Substitutions in a nanobody designed against malonate decarboxylase subunit gamma

The starting design was a 113-residue nanobody, modeled with its three CDR loops and a little of its framework against a helical surface of the gamma subunit of biotin-independent malonate decarboxylase. All structures and effects described here are computed predictions that have not been verified by experiment.

Target sequence: MSLPLRSLLDALFPRGHDVAVEDSVLTGTASTDDGEVTVIGTADKLEVGVDHALALAETVLASTAAHPHRPIVMLVDTAGQRLARRDELLGINGCFAHLAQTLDLARRRGARLVTLGYGESVSGGCG

Starting design: DVQLQASGGGSVQAGGSLRLSCVASQNVSDFYYVGWYRQVPGSQRERVALIFLGEIHYAGSVEGRFTISRDNAKNSIYLQMNNLKPEDSAVYYCRAFLTQVYWGQGTQVTVSS

Numbering runs sequentially along each chain and follows no antibody scheme. In the binder's CDR1, Tyr32 lay against target Leu61 and hydrogen-bonded to Arg109, while Tyr33 rested on target Leu54 and Glu58 and hydrogen-bonded to the glutamate. Framework Arg47 touched target Val50 and formed a salt bridge with Asp51.

In CDR2, Leu50 met the target's Leu54, Phe52 its Ala57 and His98, and Leu53 its Gln101. Binder Glu55 also touched that histidine, and binder His57 hydrogen-bonded to it. In CDR3, Arg95 formed a salt bridge with target Glu58, Phe97 covered target Glu58 and Leu61, and Thr99 reached target Ala65.

The first variant modeled was V28I, L50I and E55D, and it appeared to leave predicted binding about the same. Binder position 28 had no steady contact with the target before or after. Ile50, which branches closer to the backbone than leucine, only grazed target Val50 and Leu54, and the shorter Asp55 still reached target His98. The starting sequence remained the working design.

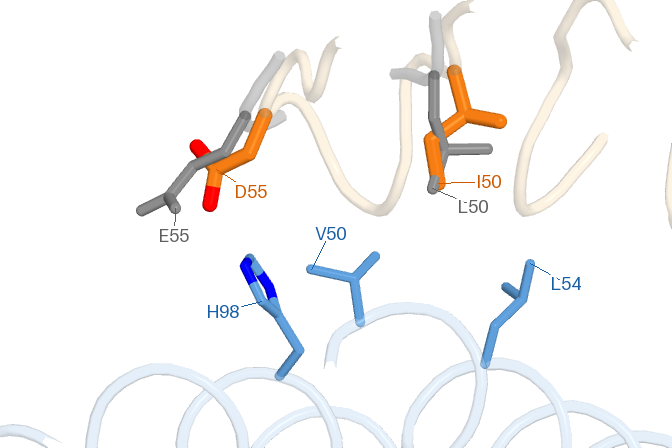
L50I and E55D are shown near target Val50, Leu54 and His98, with old side chains in gray, new ones in orange and target residues in blue. Here and below, any dashes link polar atoms that lie close in one sampled model; a bond that most other predictions lack is treated as absent in the text.

When introduced into this binder, V34I, L53Y and E55D improved predicted binding. Where Leu53 had touched target Gln101, Tyr53 also lay against His98 and hydrogen-bonded to Thr102. A ring with a hydroxyl plausibly suited this polar patch better than a hydrocarbon did. Binder position 34 stayed out of steady contact and Asp55 stayed on target His98, so the tyrosine was the likeliest contributor, though it was not tested alone. All three substitutions entered the working design.

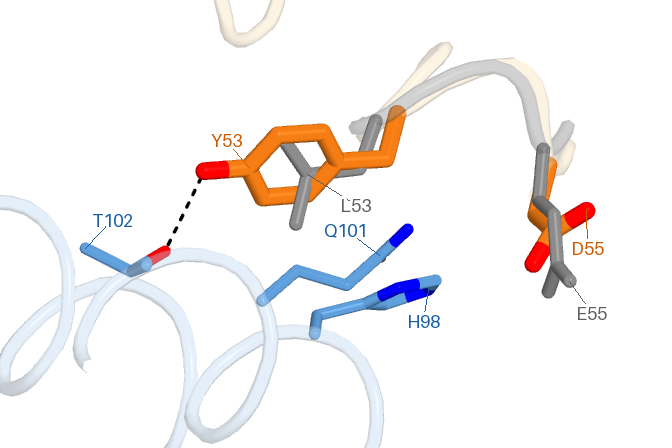
L53Y and E55D are shown with target His98, Gln101 and Thr102.

For V28I, Y33V and T99V against this target, the prediction was strongly unfavorable. Valine has neither the reach nor the hydroxyl that Tyr33 had used at target Leu54 and Glu58, and in a shifted pose Val33 met target His98 instead. Binder position 99 went from resting on target Ala65 to brushing Leu105, and position 28 still made no steady contact. Binder Phe52 picked up target Val50, Gly94 and Cys95, but binder Tyr32 came off Leu61 and Leu105, and Arg47 came off Val50. Losing the ring at 33 may have started the movement.

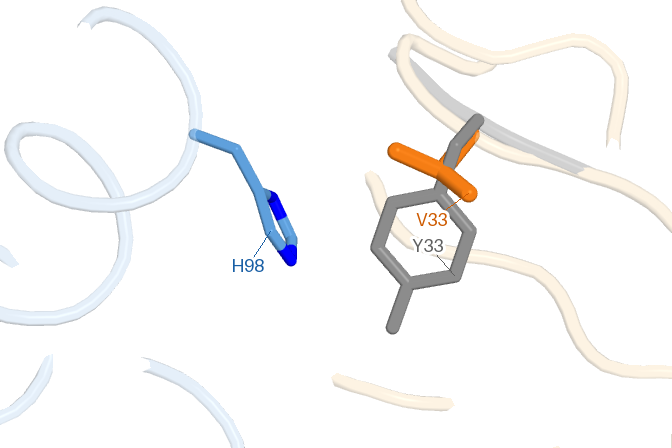
Y33V is shown with target His98, with the earlier binder laid onto the variant's pose.

The call for Y53M was that predicted binding went down. Methionine kept the tyrosine's contacts with target His98 and Gln101 but lost the hydrogen bond to Thr102, and a new hydrogen bond from binder Asp55 to target His98 did not compensate. As a lone substitution, it suggested that the tyrosine's hydroxyl or ring was useful in this setting. Tyr53 stayed.

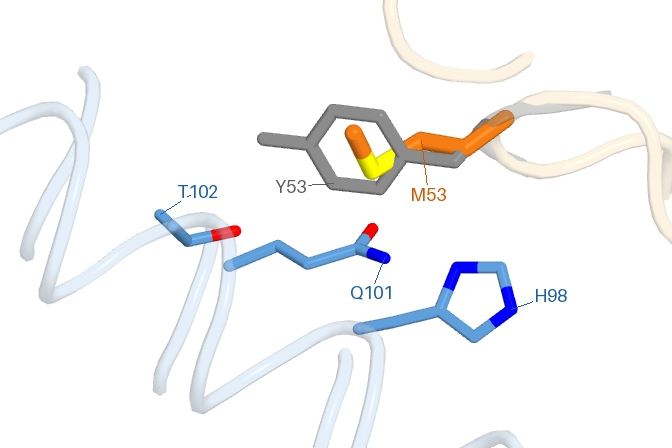
Y53M is shown beside target His98, Gln101 and Thr102.

Under the L50Y, Y53G and R95E variant, interaction with the target was predicted to be heavily disfavored. The binder could not be placed reliably, so only the old contacts offered clues. R95E replaced the salt-bridge partner of target Glu58 with a like charge, glycine removed the side chain that had met target His98, Gln101 and Thr102, and Tyr50 added bulk where leucine had fitted against target Leu54. Any of these could have hurt.

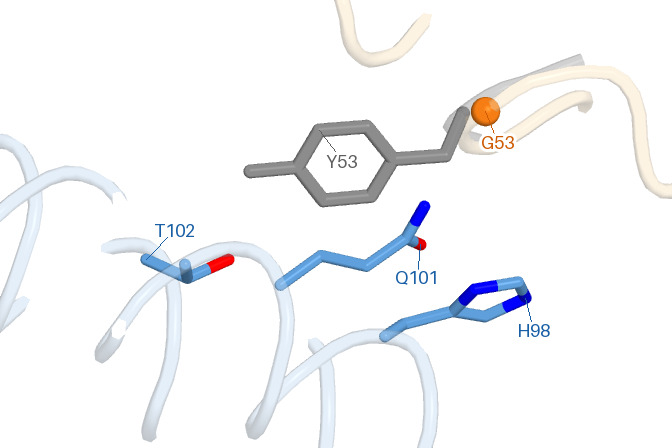
Y53G is shown with target His98, Gln101 and Thr102, with the variant laid onto the earlier design's pose.

Modeled next were Y33R, Y53F and V101R, which appeared to impair binding severely. No dependable pose emerged. Arg33 put a flexible, charged chain in place of the ring on target Leu54 and Glu58, and Phe53 lacked the hydroxyl for target Thr102. Binder Val101 had only skimmed Glu58. Arginines near a glutamate might look attractive, but opposite charges also need room and the right geometry to pair.

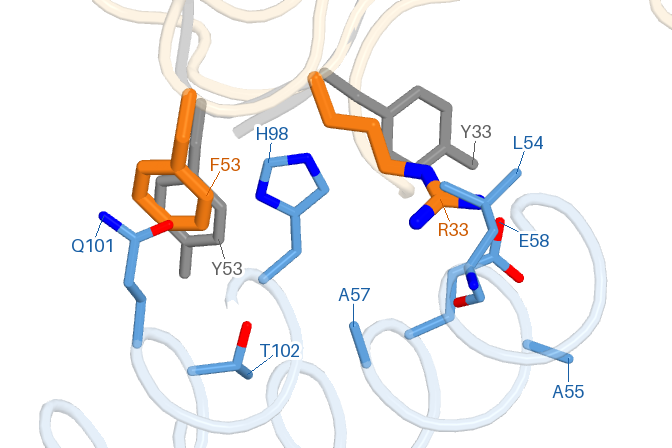
Y33R and Y53F are laid onto the earlier design's pose, near target Leu54, Glu58, His98, Gln101 and Thr102.

Introduced alone, H57W weakened predicted binding. Binder His57 had touched target Val50 and hydrogen-bonded to His98, and tryptophan kept only the Val50 contact. The effects spread: binder Tyr33 gained target Leu61 but lost its hydrogen bond to Glu58, Tyr53 left target Gln101, and Asp55 left target His98. The larger ring seemed to unsettle its neighbors, and the histidine was retained.

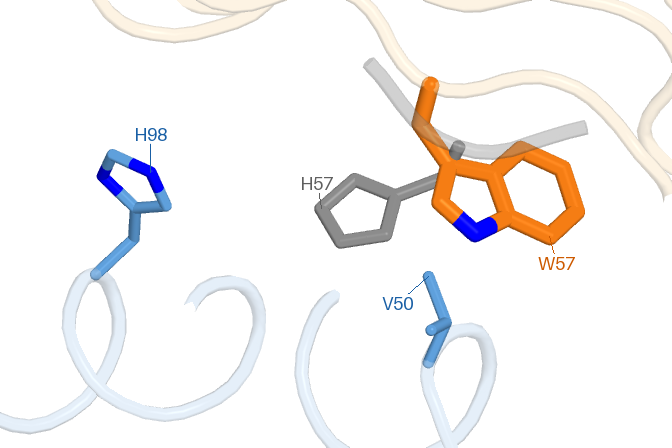
H57W is shown with target Val50 and His98.

For Y32R, Y33H and Y53N, the prediction was favorable. His33 preserved what the tyrosine had done, lying on target Leu54 and Glu58 and hydrogen-bonding to the glutamate with a smaller polar ring. Arg32 kept target Leu61 but not Leu105, and Asn53 kept target His98 but not Gln101 or Thr102. Binder Phe52 gained target Ala53, while binder His57 lost its hydrogen bond to His98. These contacts did not explain the gain, and no substitution could be singled out. The variant became the working design.

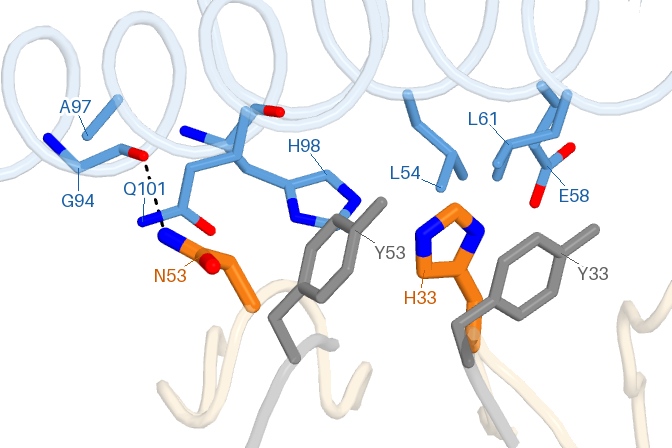
Y33H and Y53N are shown among target residues including Leu54, Glu58, His98 and Gln101.

The call for R32Y was that predicted binding went up. Both side chains lay against target Leu61, though a flat ring plausibly covered the leucine better than a mobile, charged chain. Binder Phe52 also traded target Ala53 and Ala57 for Val50. This return to the original residue suggested that the previous gain had come from Y33H, Y53N or both. Tyr32 was carried forward alongside His33, Ile34, Asn53 and Asp55.

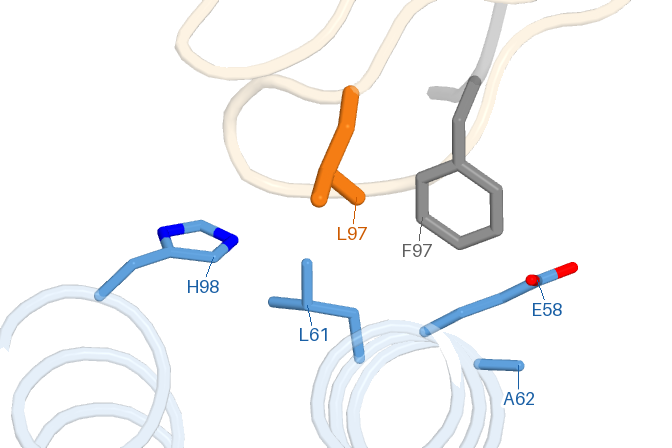
F97L, from the variant described next, is shown with target Glu58, Leu61, Ala62 and His98.



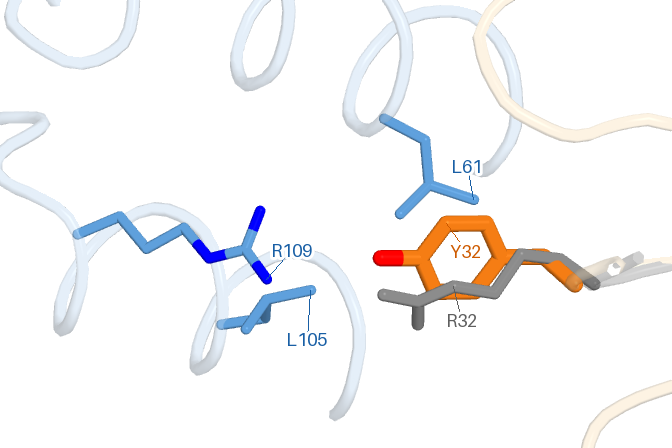
R32Y is shown with target Leu61, Leu105 and Arg109.

The L50H, D55T and F97L variant came just before that reversion and was compared with the design still carrying Arg32. Under it, interaction was predicted to be strongly disfavored, and the binder's placement became uncertain. His50 brought a polar ring to the position that had met the hydrophobic target Leu54, and Leu97 removed the aromatic face from target Glu58 and Leu61. Binder Asp55 had no steady contact to lose, making the other two substitutions the likelier causes. None was kept.

Modeled in the working design with Tyr32 restored, H33A, N53L and D55S appeared to impair binding. His33 had lain on target Leu54 and Glu58 and hydrogen-bonded to Glu58 and His98, whereas alanine made no such bonds and scarcely reached the surface. Leu53 kept target His98 but could not replace the asparagine's hydrogen bond to Gln101. Ser55 brushed target His98, and binder Phe52 swapped target Val50 for Ala57. The missing hydrogen bonds were a plausible cause.

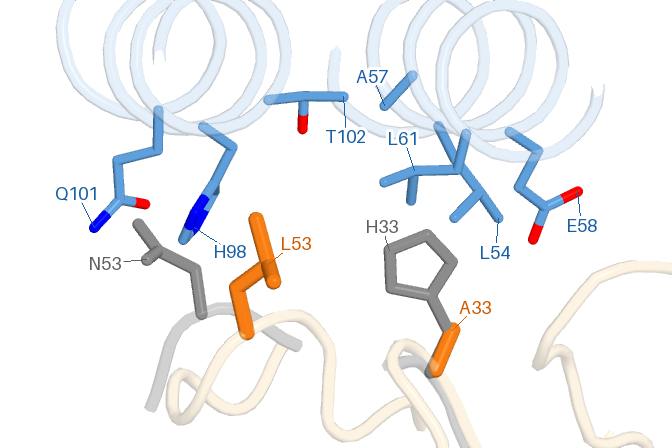
H33A and N53L are shown with target residues including Leu54, Glu58, His98 and Gln101.

When introduced together, F52Y, R95H and V101M greatly impaired predicted binding, leaving no trustworthy pose. Phe52 had sat among target Val50, Leu54 and His98, a largely nonpolar spot where an added hydroxyl might not fit. His95, shorter than arginine and mostly neutral, was unlikely to preserve the salt bridge to target Glu58, and Met101 lengthened a side chain beside that same glutamate. Their effects could not be separated.

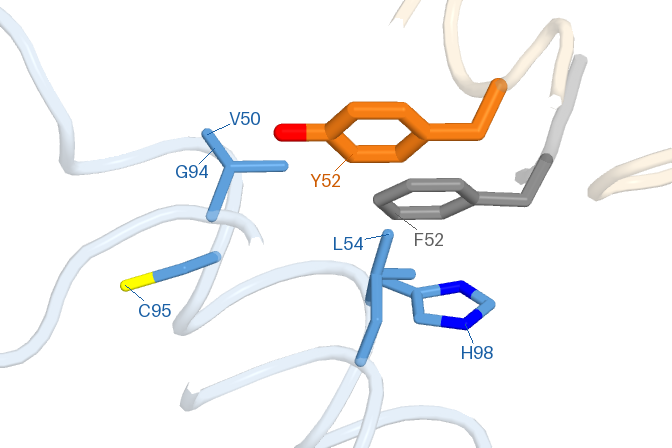
F52Y is shown with target Val50, Leu54, Gly94, Cys95 and His98.

For F97S alone, the prediction was strongly unfavorable. Serine still touched target Glu58 and even added a hydrogen bond to it, but no longer reached Leu61. The new polar contact was apparently a poor exchange for a broad hydrophobic surface over the helix.

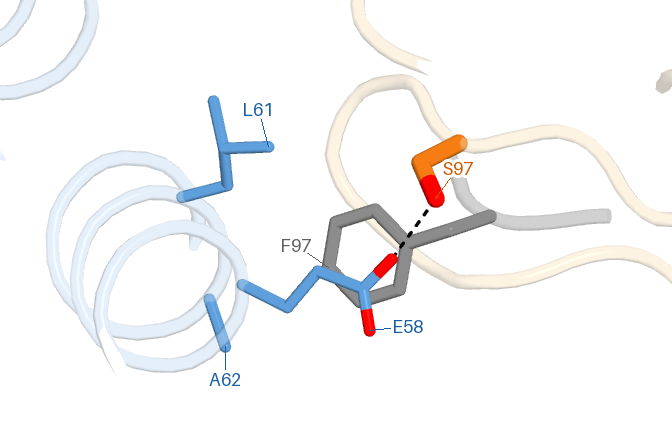
F97S is shown with target Glu58, Leu61 and Ala62.

The call for F97L, this time by itself, was that predicted binding fell sharply. The complex was too uncertain to read new contacts from. Leucine is hydrophobic too, so the result suggested that the size and flat shape of Phe97 mattered against target Glu58 and Leu61. This substitution might also have been enough to account for the earlier result with L50H and D55T.

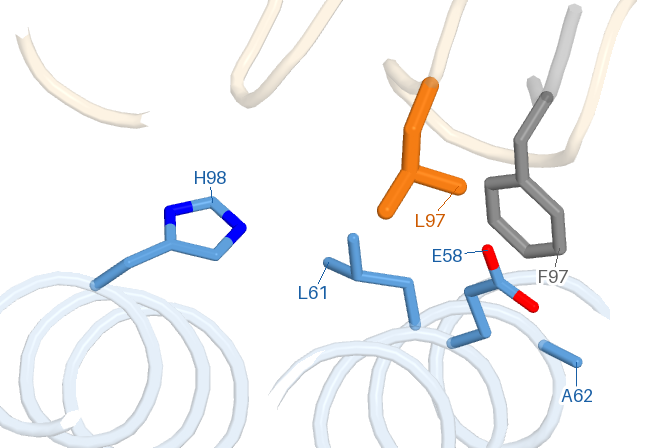
F97L is shown beside target Glu58, Leu61, Ala62 and His98.

Under the F97R variant, interaction was expected to be heavily disfavored. Arginine could in principle have paired with target Glu58, but no reliable arrangement was found, and binder Arg95 already supplied that partner. With small polar, aliphatic and charged replacements all faring badly, the phenyl ring over target Glu58 and Leu61 looked central to the interface.

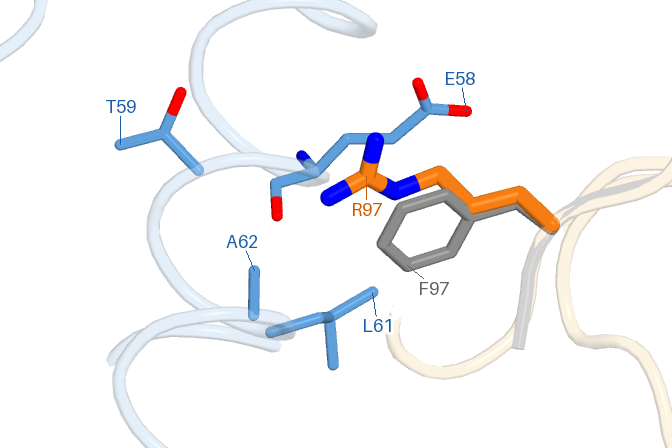
F97R is laid onto the earlier design's pose, with target Glu58, Thr59, Leu61 and Ala62.

The next substitution modeled was F52P, and it appeared to weaken binding. Proline stayed in touch with target Leu54 and His98 but lost Val50. Its small ring covers less surface than phenylalanine and constrains the backbone, and either property could have mattered in CDR2. Phe52 was kept.

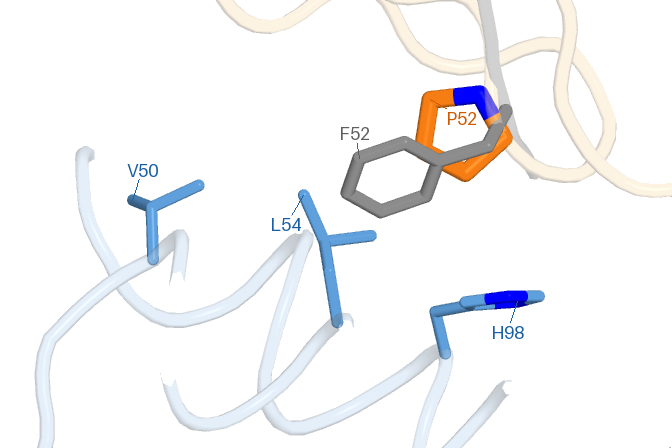
F52P is shown with target Val50, Leu54 and His98.

Placed in the working design, V101Y severely impaired predicted binding. Binder Val101 had made only glancing contact with target Glu58, and the variant gave no credible pose, so the contacts did not explain the size of the loss. One possibility was that the large ring crowded the area where binder His33, Arg95 and Phe97 met the glutamate.

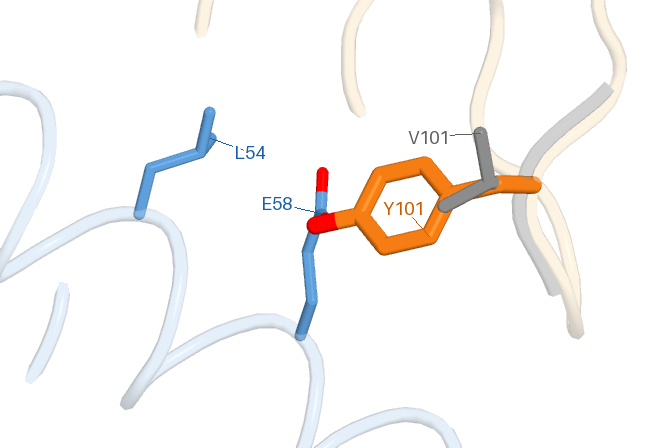
V101Y is laid onto the earlier design's pose, near target Leu54 and Glu58.

For Y32F, F52Y and F97R, the prediction was again strongly unfavorable, with the binder's position unresolved. The substitutions removed a hydroxyl from the ring on target Leu61, added one to the ring among target Val50, Leu54 and His98, and replaced Phe97. F97R alone had already caused a large loss, so little could be concluded about the other two.

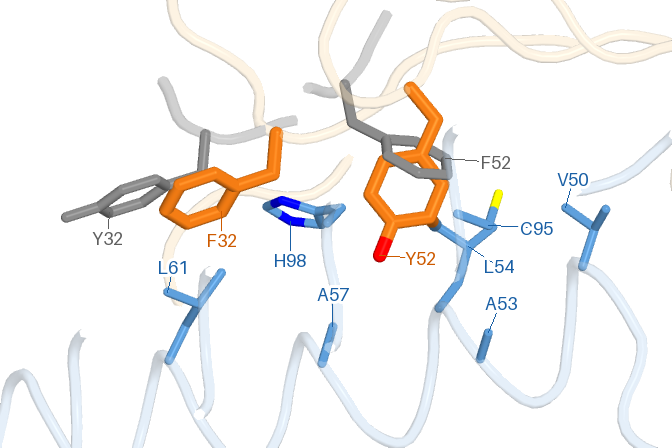
F52Y and Y32F are shown with target residues including Val50, Leu54, Leu61 and His98.

The call for H33I, L50W and N53Q was that predicted binding dropped steeply. Ile33 touched target Glu58 but lost Leu54 and the histidine's hydrogen bonds. Gln53 gave up the asparagine's hold on target His98 and Gln101, only skimming Leu61, Gln101 and Thr102. Trp50 spread over target Val50 and Leu54, while binder Arg47, Phe52 and His57 all lost Val50, with Arg47 gaining target Leu54 and His57 gaining target His98. The tryptophan may have displaced its neighbors, compounding the loss of polar contacts.

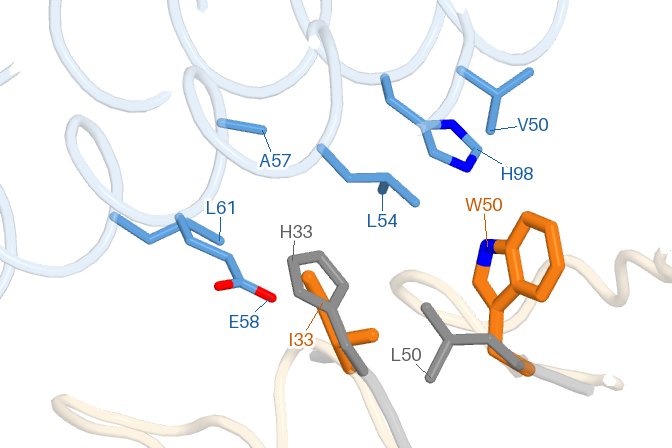
H33I and L50W are shown with target residues including Val50, Leu54, Glu58 and His98.

The best design overall was the one reached with R32Y. It differed from the start by Y33H, V34I, L53N and E55D, was predicted to bind far better, and had a confidently modeled interface.

Final design: DVQLQASGGGSVQAGGSLRLSCVASQNVSDFYHIGWYRQVPGSQRERVALIFNGDIHYAGSVEGRFTISRDNAKNSIYLQMNNLKPEDSAVYYCRAFLTQVYWGQGTQVTVSS

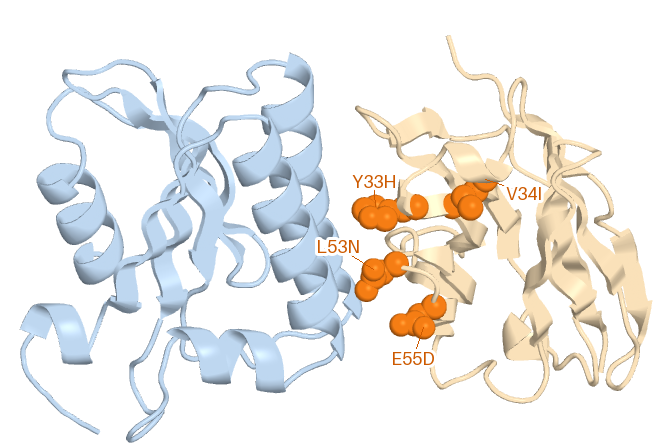
The whole final complex is shown with the target in pale blue, the binder in pale orange and the side chains that differ from the start as orange spheres.

The predictions favored a binder that surrounded target Glu58 and covered the hydrophobic residues along the same helix. That meant arginine at binder position 95 for the salt bridge, phenylalanine at 97 over Glu58 and Leu61, and a hydrogen-bonding ring at 33, where histidine linked target Glu58 and His98. Single substitutions supported the binder's Phe97 most strongly, and also its Tyr32 on target Leu61, Phe52 among target Val50, Leu54 and His98, and His57 beside target Val50. Binder position 53 seemed to suit a side chain able to hydrogen-bond to target Gln101 or Thr102. Binder Leu50, Thr99 and the salt bridge from Arg47 to target Asp51 completed the interface, though none of these, nor Arg95, was tested alone.

The predictions argued against removing the rings at binder positions 32, 52 and 97, and against bulky aromatics at 57 and 101. Less directly, from combined substitutions, they also disfavored rings at 50, aliphatic side chains or arginine at 33, and loss of the positive charge at 95.